Student: The target is a lupeol synthase-like protein from Pentapetalae.

Target sequence: MSSKNMTLVLFQKLYPEHKKRKIENFISKAAQFLEEIQHPEGSWYGNWGICFIYGTWFGLQGLKAAGKTYNNCLAIRKGVDFLLKTQREDGGWGESYLSCPKKVYIPMEGNQSNLVHTAMALMGLIVGDQEHLSTVGSS

Starting minibinder: MSEEVVDEIRRRIRRMAKHSVDFFVDILRDDEDFDDDELDDIHDRLFEELEGETFETLDTVVELLEES

In silico complex, binder last:
Amino acid sequence: MSSKNMTLVLFQKLYPEHKKRKIENFISKAAQFLEEIQHPEGSWYGNWGICFIYGTWFGLQGLKAAGKTYNNCLAIRKGVDFLLKTQREDGGWGESYLSCPKKVYIPMEGNQSNLVHTAMALMGLIVGDQEHLSTVGSS
Amino acid sequence: MSEEVVDEIRRRIRRMAKHSVDFFVDILRDDEDFDDDELDDIHDRLFEELEGETFETLDTVVELLEES
């Protein structure tokens, strides 16, 4: 759903008059759906068994592709807050493999972070709000 | 960040881009608005742009992590 909005926006740039109404409607409906299925803590569940950090990056991408911004979309703000709230003490992210089967965000045990999870969370923060990336980043 | 970690993220990005673009091109094919050569061109252009935009975000992340 989320990456399809980004593909559709790119297609509209190449062929702005082809199926314009159908594509705009799809993007709008997909954005509405993303807002409806967002978890109360601001995350999204991944459709392919991929966890909440990855699913939240997807959700933020789909909303951004629909023209939503941090300033005008509560769901984007909540998604950014979820990512910031789950940051580990070392500044990284680490999500347990148990999150997907249990369908709830579970951090990795101990103080562990994972570089793949950390990169995905940072990509989500960039998509959701570039300004918050500066706050979370290594400086 | 190690090249191995960056490559894993790139593979995830490429897989997602492929699935999204393939899905959309199949819709265009079913509507019969474009011939096969046009669909191939649309596929390649959409995939290149989607992959490129996502890789720019990844490049920003790599830069931020290396600055710490």
């Amino acid at each position: 759903m989320s990456s399809k909005n980004m593909t559709l926006v790119l297609f509209q740039k190449l062929y702005p008059e082809h199926k314009k109404r159908k594509i705009e409607n799809f993007i709008s409906k997909a954005a509405q759906f993303l807002e409806e299925i967002q978890h109360p803590e601001g995350s999204w569940y991944g459709n392919w068994g991929i966890c909440f950090i990855y699913g939240t990056w997807f959700g933020l991408q789909g909303l951004k592709a629909a023209g939503k911004t941090y300033n005008n979309c509560l769901a984007i703000r909540k998604g950014v807050d979820f990512l910031l709230k789950t940051q580990r003490e070392d500044g990284g992210w680490g999500e347990s493999y148990l999150s997907c089967p249990k369908k709830v965000y579970i951090p990795m045990e101990g103080n562990q972070s994972n570089l793949v999870h950390t990169a995905m969370a940072l990509m989500g923060l960039i998509v959701g709000d570039q300004e918050h990336l500066s706050t979370v980043g290594s400086s | 960040m190690s090249e191995e970690v960056v490559d894993e993220i790139r593979r995830r990005i490429r897989r997602m881009a492929k699935h999204s673009v393939d899905f959309f091109v199949d819709i265009l094919r079913d509507d019969e608005d474009f011939d096969d050569d046009e669909l191939d061109d649309i596929h390649d252009r959409l995939f290149e742009e989607l992959e490129g935009e996502t890789f720019e975000t990844l490049d920003t992340v790599v830069e931020l992590l290396e600055e710490s």

All structures and binding effects here are computed predictions, not measurements.

What happens with the binder mutations isoleucine 9 to tyrosine, isoleucine 13 to valine and phenylalanine 23 to methionine?

Tutor: Ile9 rests on target Val116, Ile13 grazes target Trp57 and Met123, and Phe23 meets target Lys4. The mutant scores far below the start, which remains the working design. No reliable pose emerges, so contacts cannot explain why.

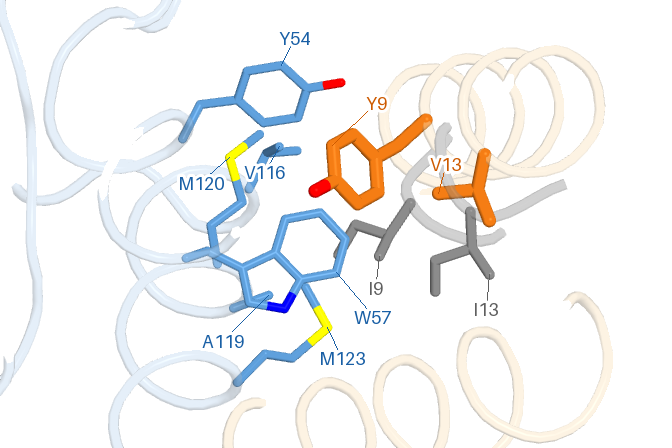
Isoleucine 9 to tyrosine and isoleucine 13 to valine, old side chains gray and new orange, with target residues including Trp57 and Val116 in blue. Here and below, any dashes link polar atoms that lie close in one sampled model; the text goes by what most predictions agree on, which may be fewer bonds.

Student: And phenylalanine 24 to tyrosine, leucine 28 to histidine and aspartate 41 to isoleucine?

Tutor: Phe24 lies against target Thr7, Leu8 and Phe11, Leu28 also meets Phe11, and Asp41 has no steady partner. This scores below the working design. Its placement is uncertain, but polar groups may suit that greasy patch poorly.

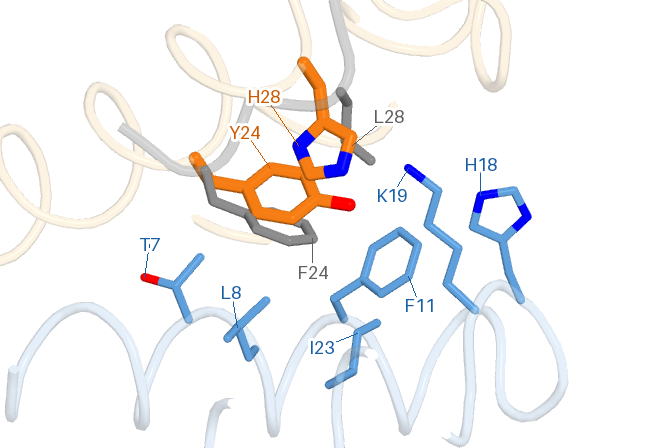
Phenylalanine 24 to tyrosine and leucine 28 to histidine, near target Leu8 and Phe11.

Student: What about serine 20 to aspartate, glutamate 32 to aspartate and glutamate 49 to glutamine?

Tutor: Ser20, in the first helix, hydrogen-bonds to target Thr7 and the Ser3 backbone. Glu32 has no steady contact, and Glu49 touches target Leu10. The mutant scores above the working design and replaces it. Asp20 hydrogen-bonds to Ser3 alone, while the other positions' contacts are unchanged. A carboxylate may be a better acceptor there, or neutral Gln49 a better neighbour for leucine.

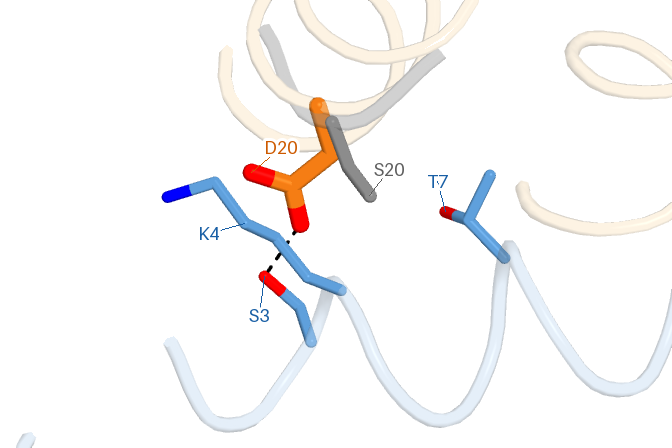
Serine 20 to aspartate, near target Ser3, Lys4 and Thr7.

Student: Isoleucine 9 to tyrosine, aspartate 31 to glutamate, aspartate 33 to leucine and serine 68 to tyrosine?

Tutor: On the target, Ile9 touches Val116, Asp31 salt-bridges Lys19, Asp33 meets His18, and Ser68 brushes Gly137 and Ser139. The result falls far below the working design, with no dependable pose. Tyr9 recurs from the first mutant, so its ring may be too bulky, though it is never tested alone.

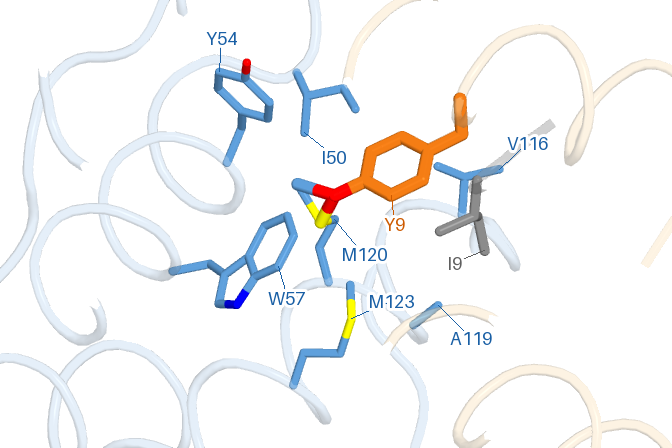
Isoleucine 9 to tyrosine, near target Trp57, Val116 and Met120.

Student: How about phenylalanine 23 to leucine, aspartate 31 to glutamate, leucine 46 to methionine and leucine 50 to alanine?

Tutor: Phe23 and Asp31 meet target Lys4 and Lys19 respectively. In the second helix, Leu46 covers target Leu10, Phe11 and Leu14, and Leu50 covers Met6 and Leu10. This mutant scores far below the working design. Glu31 keeps the salt bridge, but Leu23 loses contact, Met46 settles on Thr7 and Phe11, and Ala50 hardly reaches Leu10. Thinner hydrophobic packing is a likely cause.

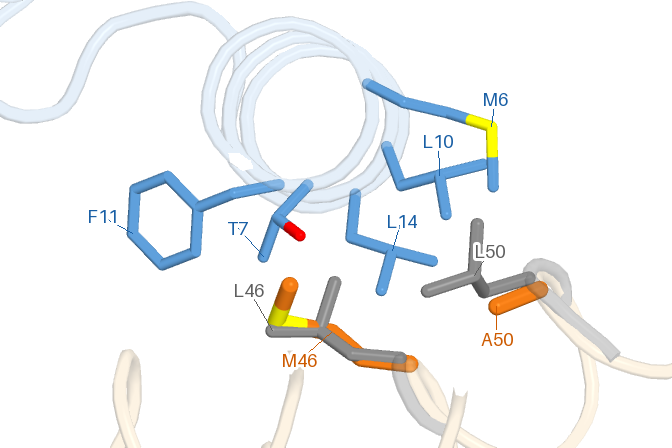
Leucine 46 to methionine and leucine 50 to alanine, near target Leu10 and Phe11.

Student: Phenylalanine 24 to asparagine, aspartate 31 to leucine and leucine 65 to arginine?

Tutor: Phe24 covers the patch around target Phe11, Asp31 pairs with target Lys19, and Leu65 touches target Leu122. It scores far below the working design and cannot be placed confidently. Each mutation plausibly spoils a chemical match, either hydrophobic or charged.

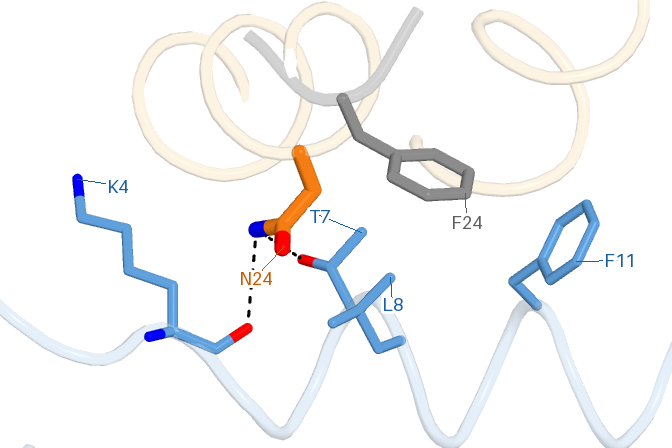
Phenylalanine 24 to asparagine, near target Thr7, Leu8 and Phe11.

Student: What of aspartate 20 to serine with glutamine 49 to glutamate?

Tutor: Asp20 hydrogen-bonds to target Ser3, and Gln49 touches target Leu10. The reversal scores below the working design. Ser20 regains its original bonds and Glu49 still meets Leu10, but binder Met16 loses target Trp57. Since Asp32 stays, the earlier gain probably involves position 20, 49 or both.

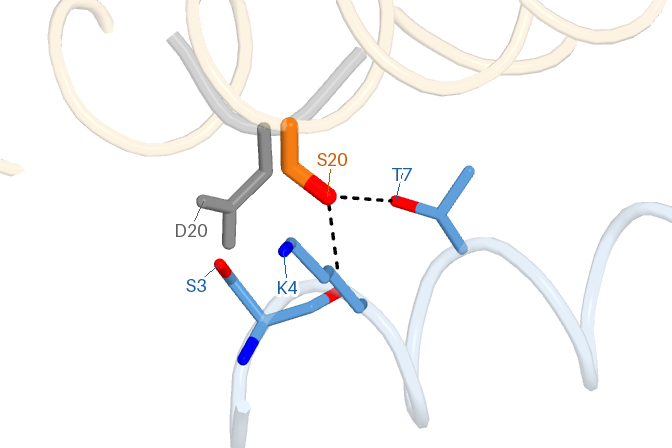
Aspartate 20 to serine, near target Ser3 and Thr7.

Student: Isoleucine 9 to methionine, phenylalanine 23 to aspartate and isoleucine 27 to valine?

Tutor: Ile9 touches target Val116, Phe23 leans on target Lys4, and Ile27 has no steady partner. Scoring above the working design, this mutant takes its place. Met9 reaches target Trp57, Ala119 and Met120, and Asp23 salt-bridges Lys4. Binder Arg12 gains target Met120, while binder Met1 and Thr54 lose contacts. Flexible methionine may fit where tyrosine cannot, and the charge pair may also help.

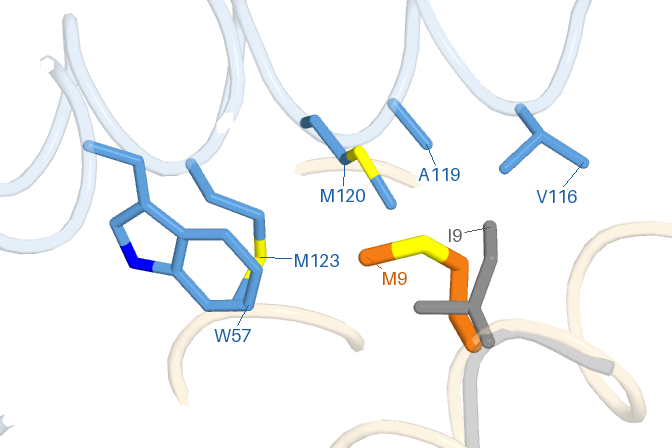
Isoleucine 9 to methionine, near target Trp57, Ala119 and Met120.

Student: And arginine 15 to leucine, aspartate 33 to asparagine, isoleucine 42 to tyrosine and leucine 58 to isoleucine?

Tutor: Arg15 has no steady contact. On the target, Asp33 bonds with His18 and Lys19, Ile42 meets Phe11 and Tyr15, and Leu58 meets Met123. The combination scores far below the working design. Without a trustworthy pose, lost charge or crowding are only guesses.

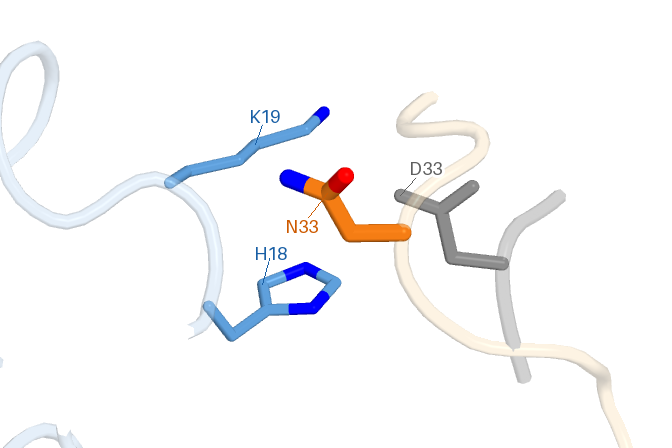
Aspartate 33 to asparagine, overlaid on the earlier pose beside target His18 and Lys19.

Student: Methionine 16 to isoleucine with aspartate 20 to leucine?

Tutor: Met16 sits on target Phe58, and Asp20 hydrogen-bonds to target Ser3. This pair lands far below the working design. Ile16 moves to target Trp57, Leu20 takes Phe58, and binder Met9 loses Trp57. The new packing apparently cannot replace the hydrogen bond and the earlier fit.

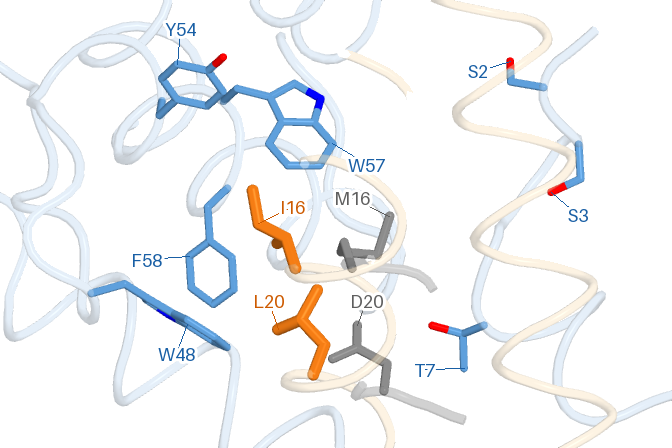
Methionine 16 to isoleucine and aspartate 20 to leucine, near target Ser3, Trp57 and Phe58.

Student: How do glutamate 8 to aspartate and glutamate 53 to glycine fare?

Tutor: Glu8 touches target Val116, while Glu53 lies on target Met6 and salt-bridges Lys13. They score far below the working design. Neither replacement holds a contact, and the binder shifts. Lost reach may be responsible, and glycine may also loosen the helix.

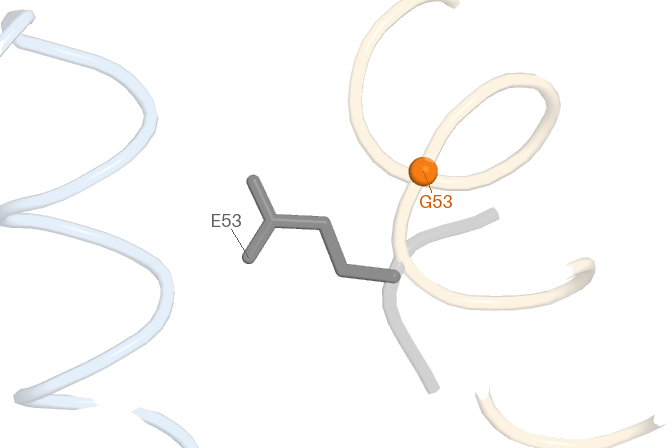
Glutamate 53 to glycine, with the old binder overlaid on the new pose and no target residue near enough to draw.

Student: Histidine 19 to leucine, leucine 28 to glycine, aspartate 31 to glycine and glutamate 53 to methionine?

Tutor: His19 has no steady partner. On the target, Leu28 meets Phe11, Asp31 meets Lys19, and Glu53 meets Met6 and Lys13. The score is far below the working design's, with no reliable pose. Removing salt-bridging acids and putting glycines in a helix could both hurt.

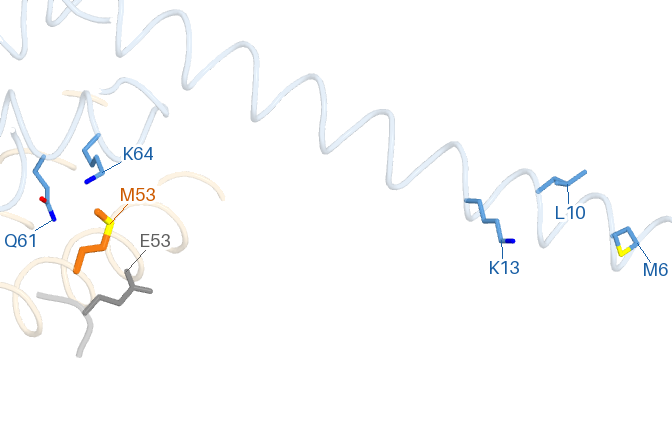
Glutamate 53 to methionine, near target Met6 and Lys13.

Student: What about aspartate 20 to tyrosine and leucine 28 to tryptophan?

Tutor: Asp20 bonds to target Ser3, and Leu28 rests on target Phe11. This mutant scores far below the working design. Tyr20 lies against target Ser3 and Phe58 without the hydrogen bond, and Trp28 turns to target Lys19 and Ile23. Binder Asp23 loses its salt bridge, though Asp31 gains one with target Lys22. The large rings seem to disturb the surrounding fit.

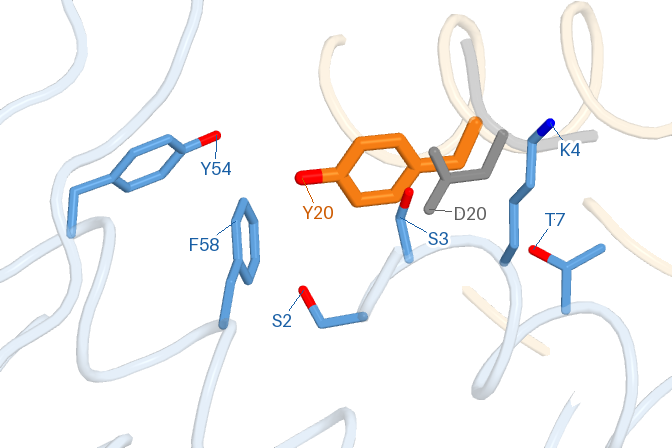
Aspartate 20 to tyrosine, near target Ser3, Lys4 and Phe58.

Student: Glutamate 8 to aspartate, arginine 12 to isoleucine, phenylalanine 34 to leucine and threonine 60 to isoleucine?

Tutor: On the target, Glu8 touches Val116, Arg12 touches Met120, and Thr60 touches Ile126. Phe34, in the binder's loop, covers Phe11, Tyr15 and His18. The mutant scores about level with the working design and is not kept. Both isoleucines retain their positions' partners, Asp8 only grazes Val116, and Leu34 disengages. Binder Asp32 takes over target His18 and Lys19 from Asp33, so gains and losses may cancel.

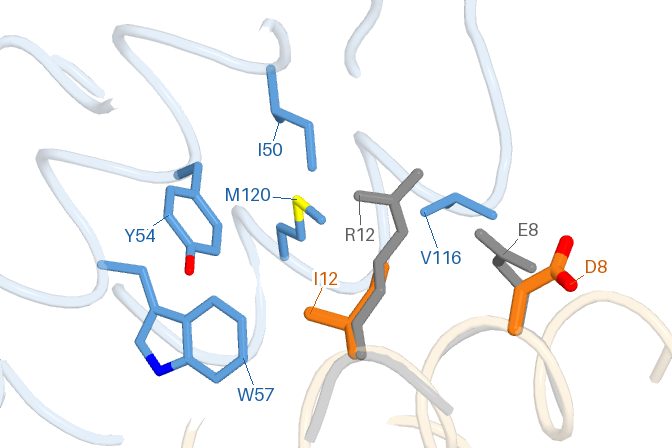
Arginine 12 to isoleucine and glutamate 8 to aspartate, near target Val116 and Met120.

Student: Serine 2 to threonine with threonine 54 to methionine?

Tutor: Ser2 has no steady contact, and Thr54 only skims target Met6, Trp57 and Met123. This scores above the working design, and both mutations carry forward. Met54 nestles against target Trp57 and Phe58, while Thr2 still lacks a partner. A longer hydrophobic chain reaching those rings is a plausible reason, though it is not isolated.

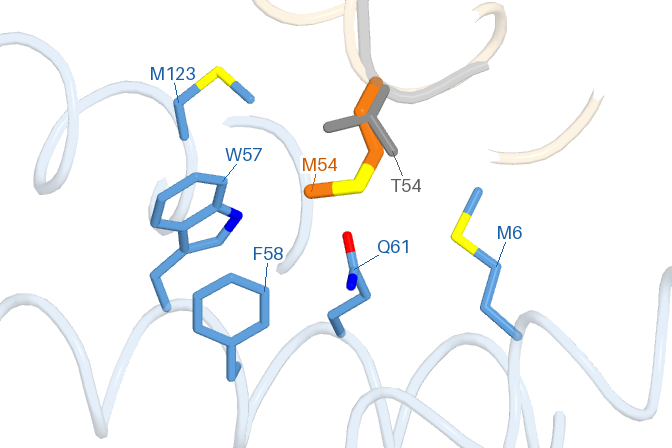
Threonine 54 to methionine, near target Trp57 and Phe58.

Student: And valine 5 to alanine, arginine 12 to isoleucine, leucine 50 to lysine and threonine 60 to isoleucine?

Tutor: On the target, Val5 meets Leu115 and Val116, Arg12 meets Met120, Leu50 meets Met6 and Leu10, and Thr60 meets Ile126. The set scores above the working design and succeeds it. Ala5 keeps only Leu115, while the others keep their partners. Lys50 adds hydrogen bonds to target Thr7 and the Ser3 backbone. Unlike alanine there, lysine can pack with its stem and bond with its tip, which may contribute.

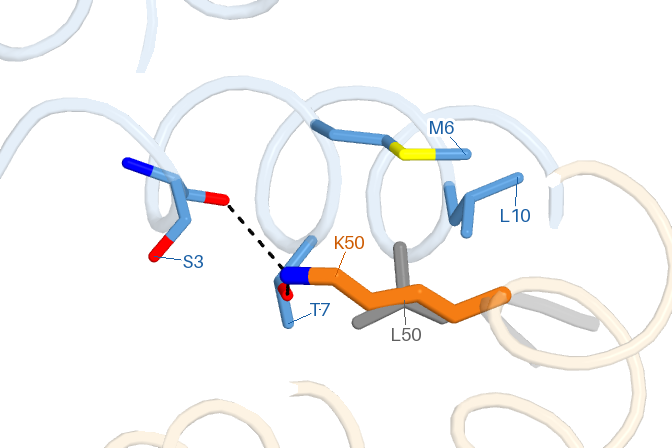
Leucine 50 to lysine, near target Ser3, Met6, Thr7 and Leu10.

Student: Isoleucine 12 to arginine, phenylalanine 34 to tyrosine, glutamate 53 to aspartate and methionine 54 to valine?

Tutor: On the target, Ile12 touches Met120, and Phe34 covers Phe11, Tyr15 and His18. Glu53 and Met54 share Met6, with Met54 also reaching Trp57 and Phe58. The mutant scores far below the working design. Arg12 and Asp53 keep those partners, but Tyr34 holds only His18, adding a hydrogen bond, and Val54 only Met6. Lost packing against aromatic rings probably matters.

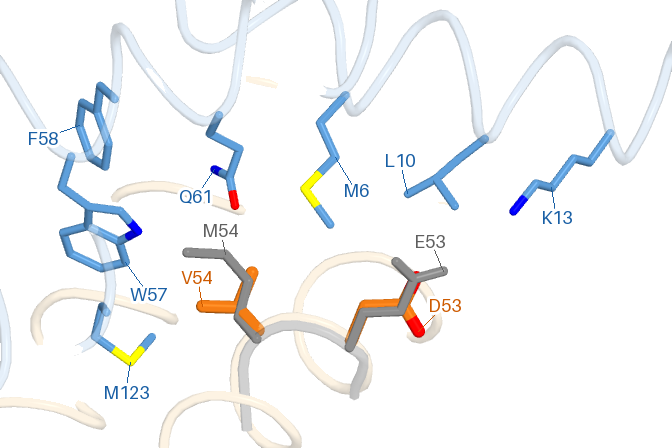
Methionine 54 to valine and glutamate 53 to aspartate, near target Met6, Trp57 and Phe58.

Student: Which design is best overall?

Tutor: The one that introduces Ala5, Ile12, Lys50 and Ile60. It scores far above the start, with a confidently predicted interface.

Its sequence: MTEEAVDEMRRIIRRMAKHDVDDFVDVLRDDDDFDDDELDDIHDRLFEQKEGEMFETLDIVVELLEES

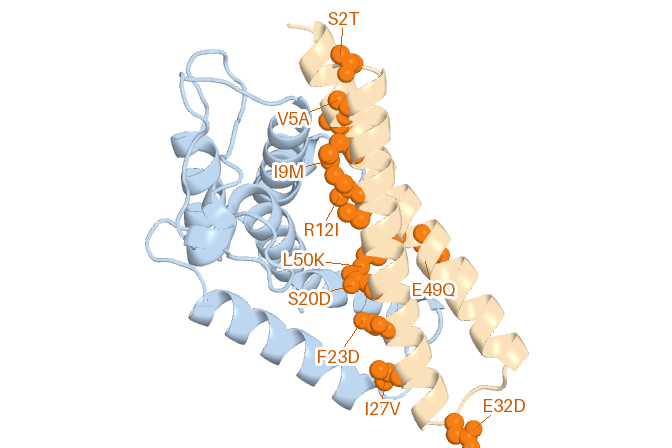
The final complex, target pale blue and binder pale orange, with side chains that differ from the start as orange spheres.

Student: So what does this target want from a binder?

Tutor: The predictions favor hydrophobic cover in two areas. Binder Phe24, Leu28, Phe34, Ile42 and Leu46 surround target Phe11, although Phe34 is replaceable in one combination. Flexible methionines at binder positions 9, 16 and 54 reach the patch around target Trp57 and Phe58, while Ile12, Leu58, Ile60, Val61 and Leu65 line the target helix from Ala119 to Ile126.

They also favor matched polar groups: Asp20 for target Ser3, Asp23 for target Lys4, Asp31 and Asp33 around target His18 and Lys19, and Lys50 for target Ser3 and Thr7. Glutamate remains the preferred choice at binder position 53.

They disfavor mutants with tyrosine at binder position 9, bulky uncharged residues at 20, more polar ones at 24, short ones at 50 or 54, or glycine in the helices. Because the mutations come in groups, each single-position preference remains an inference.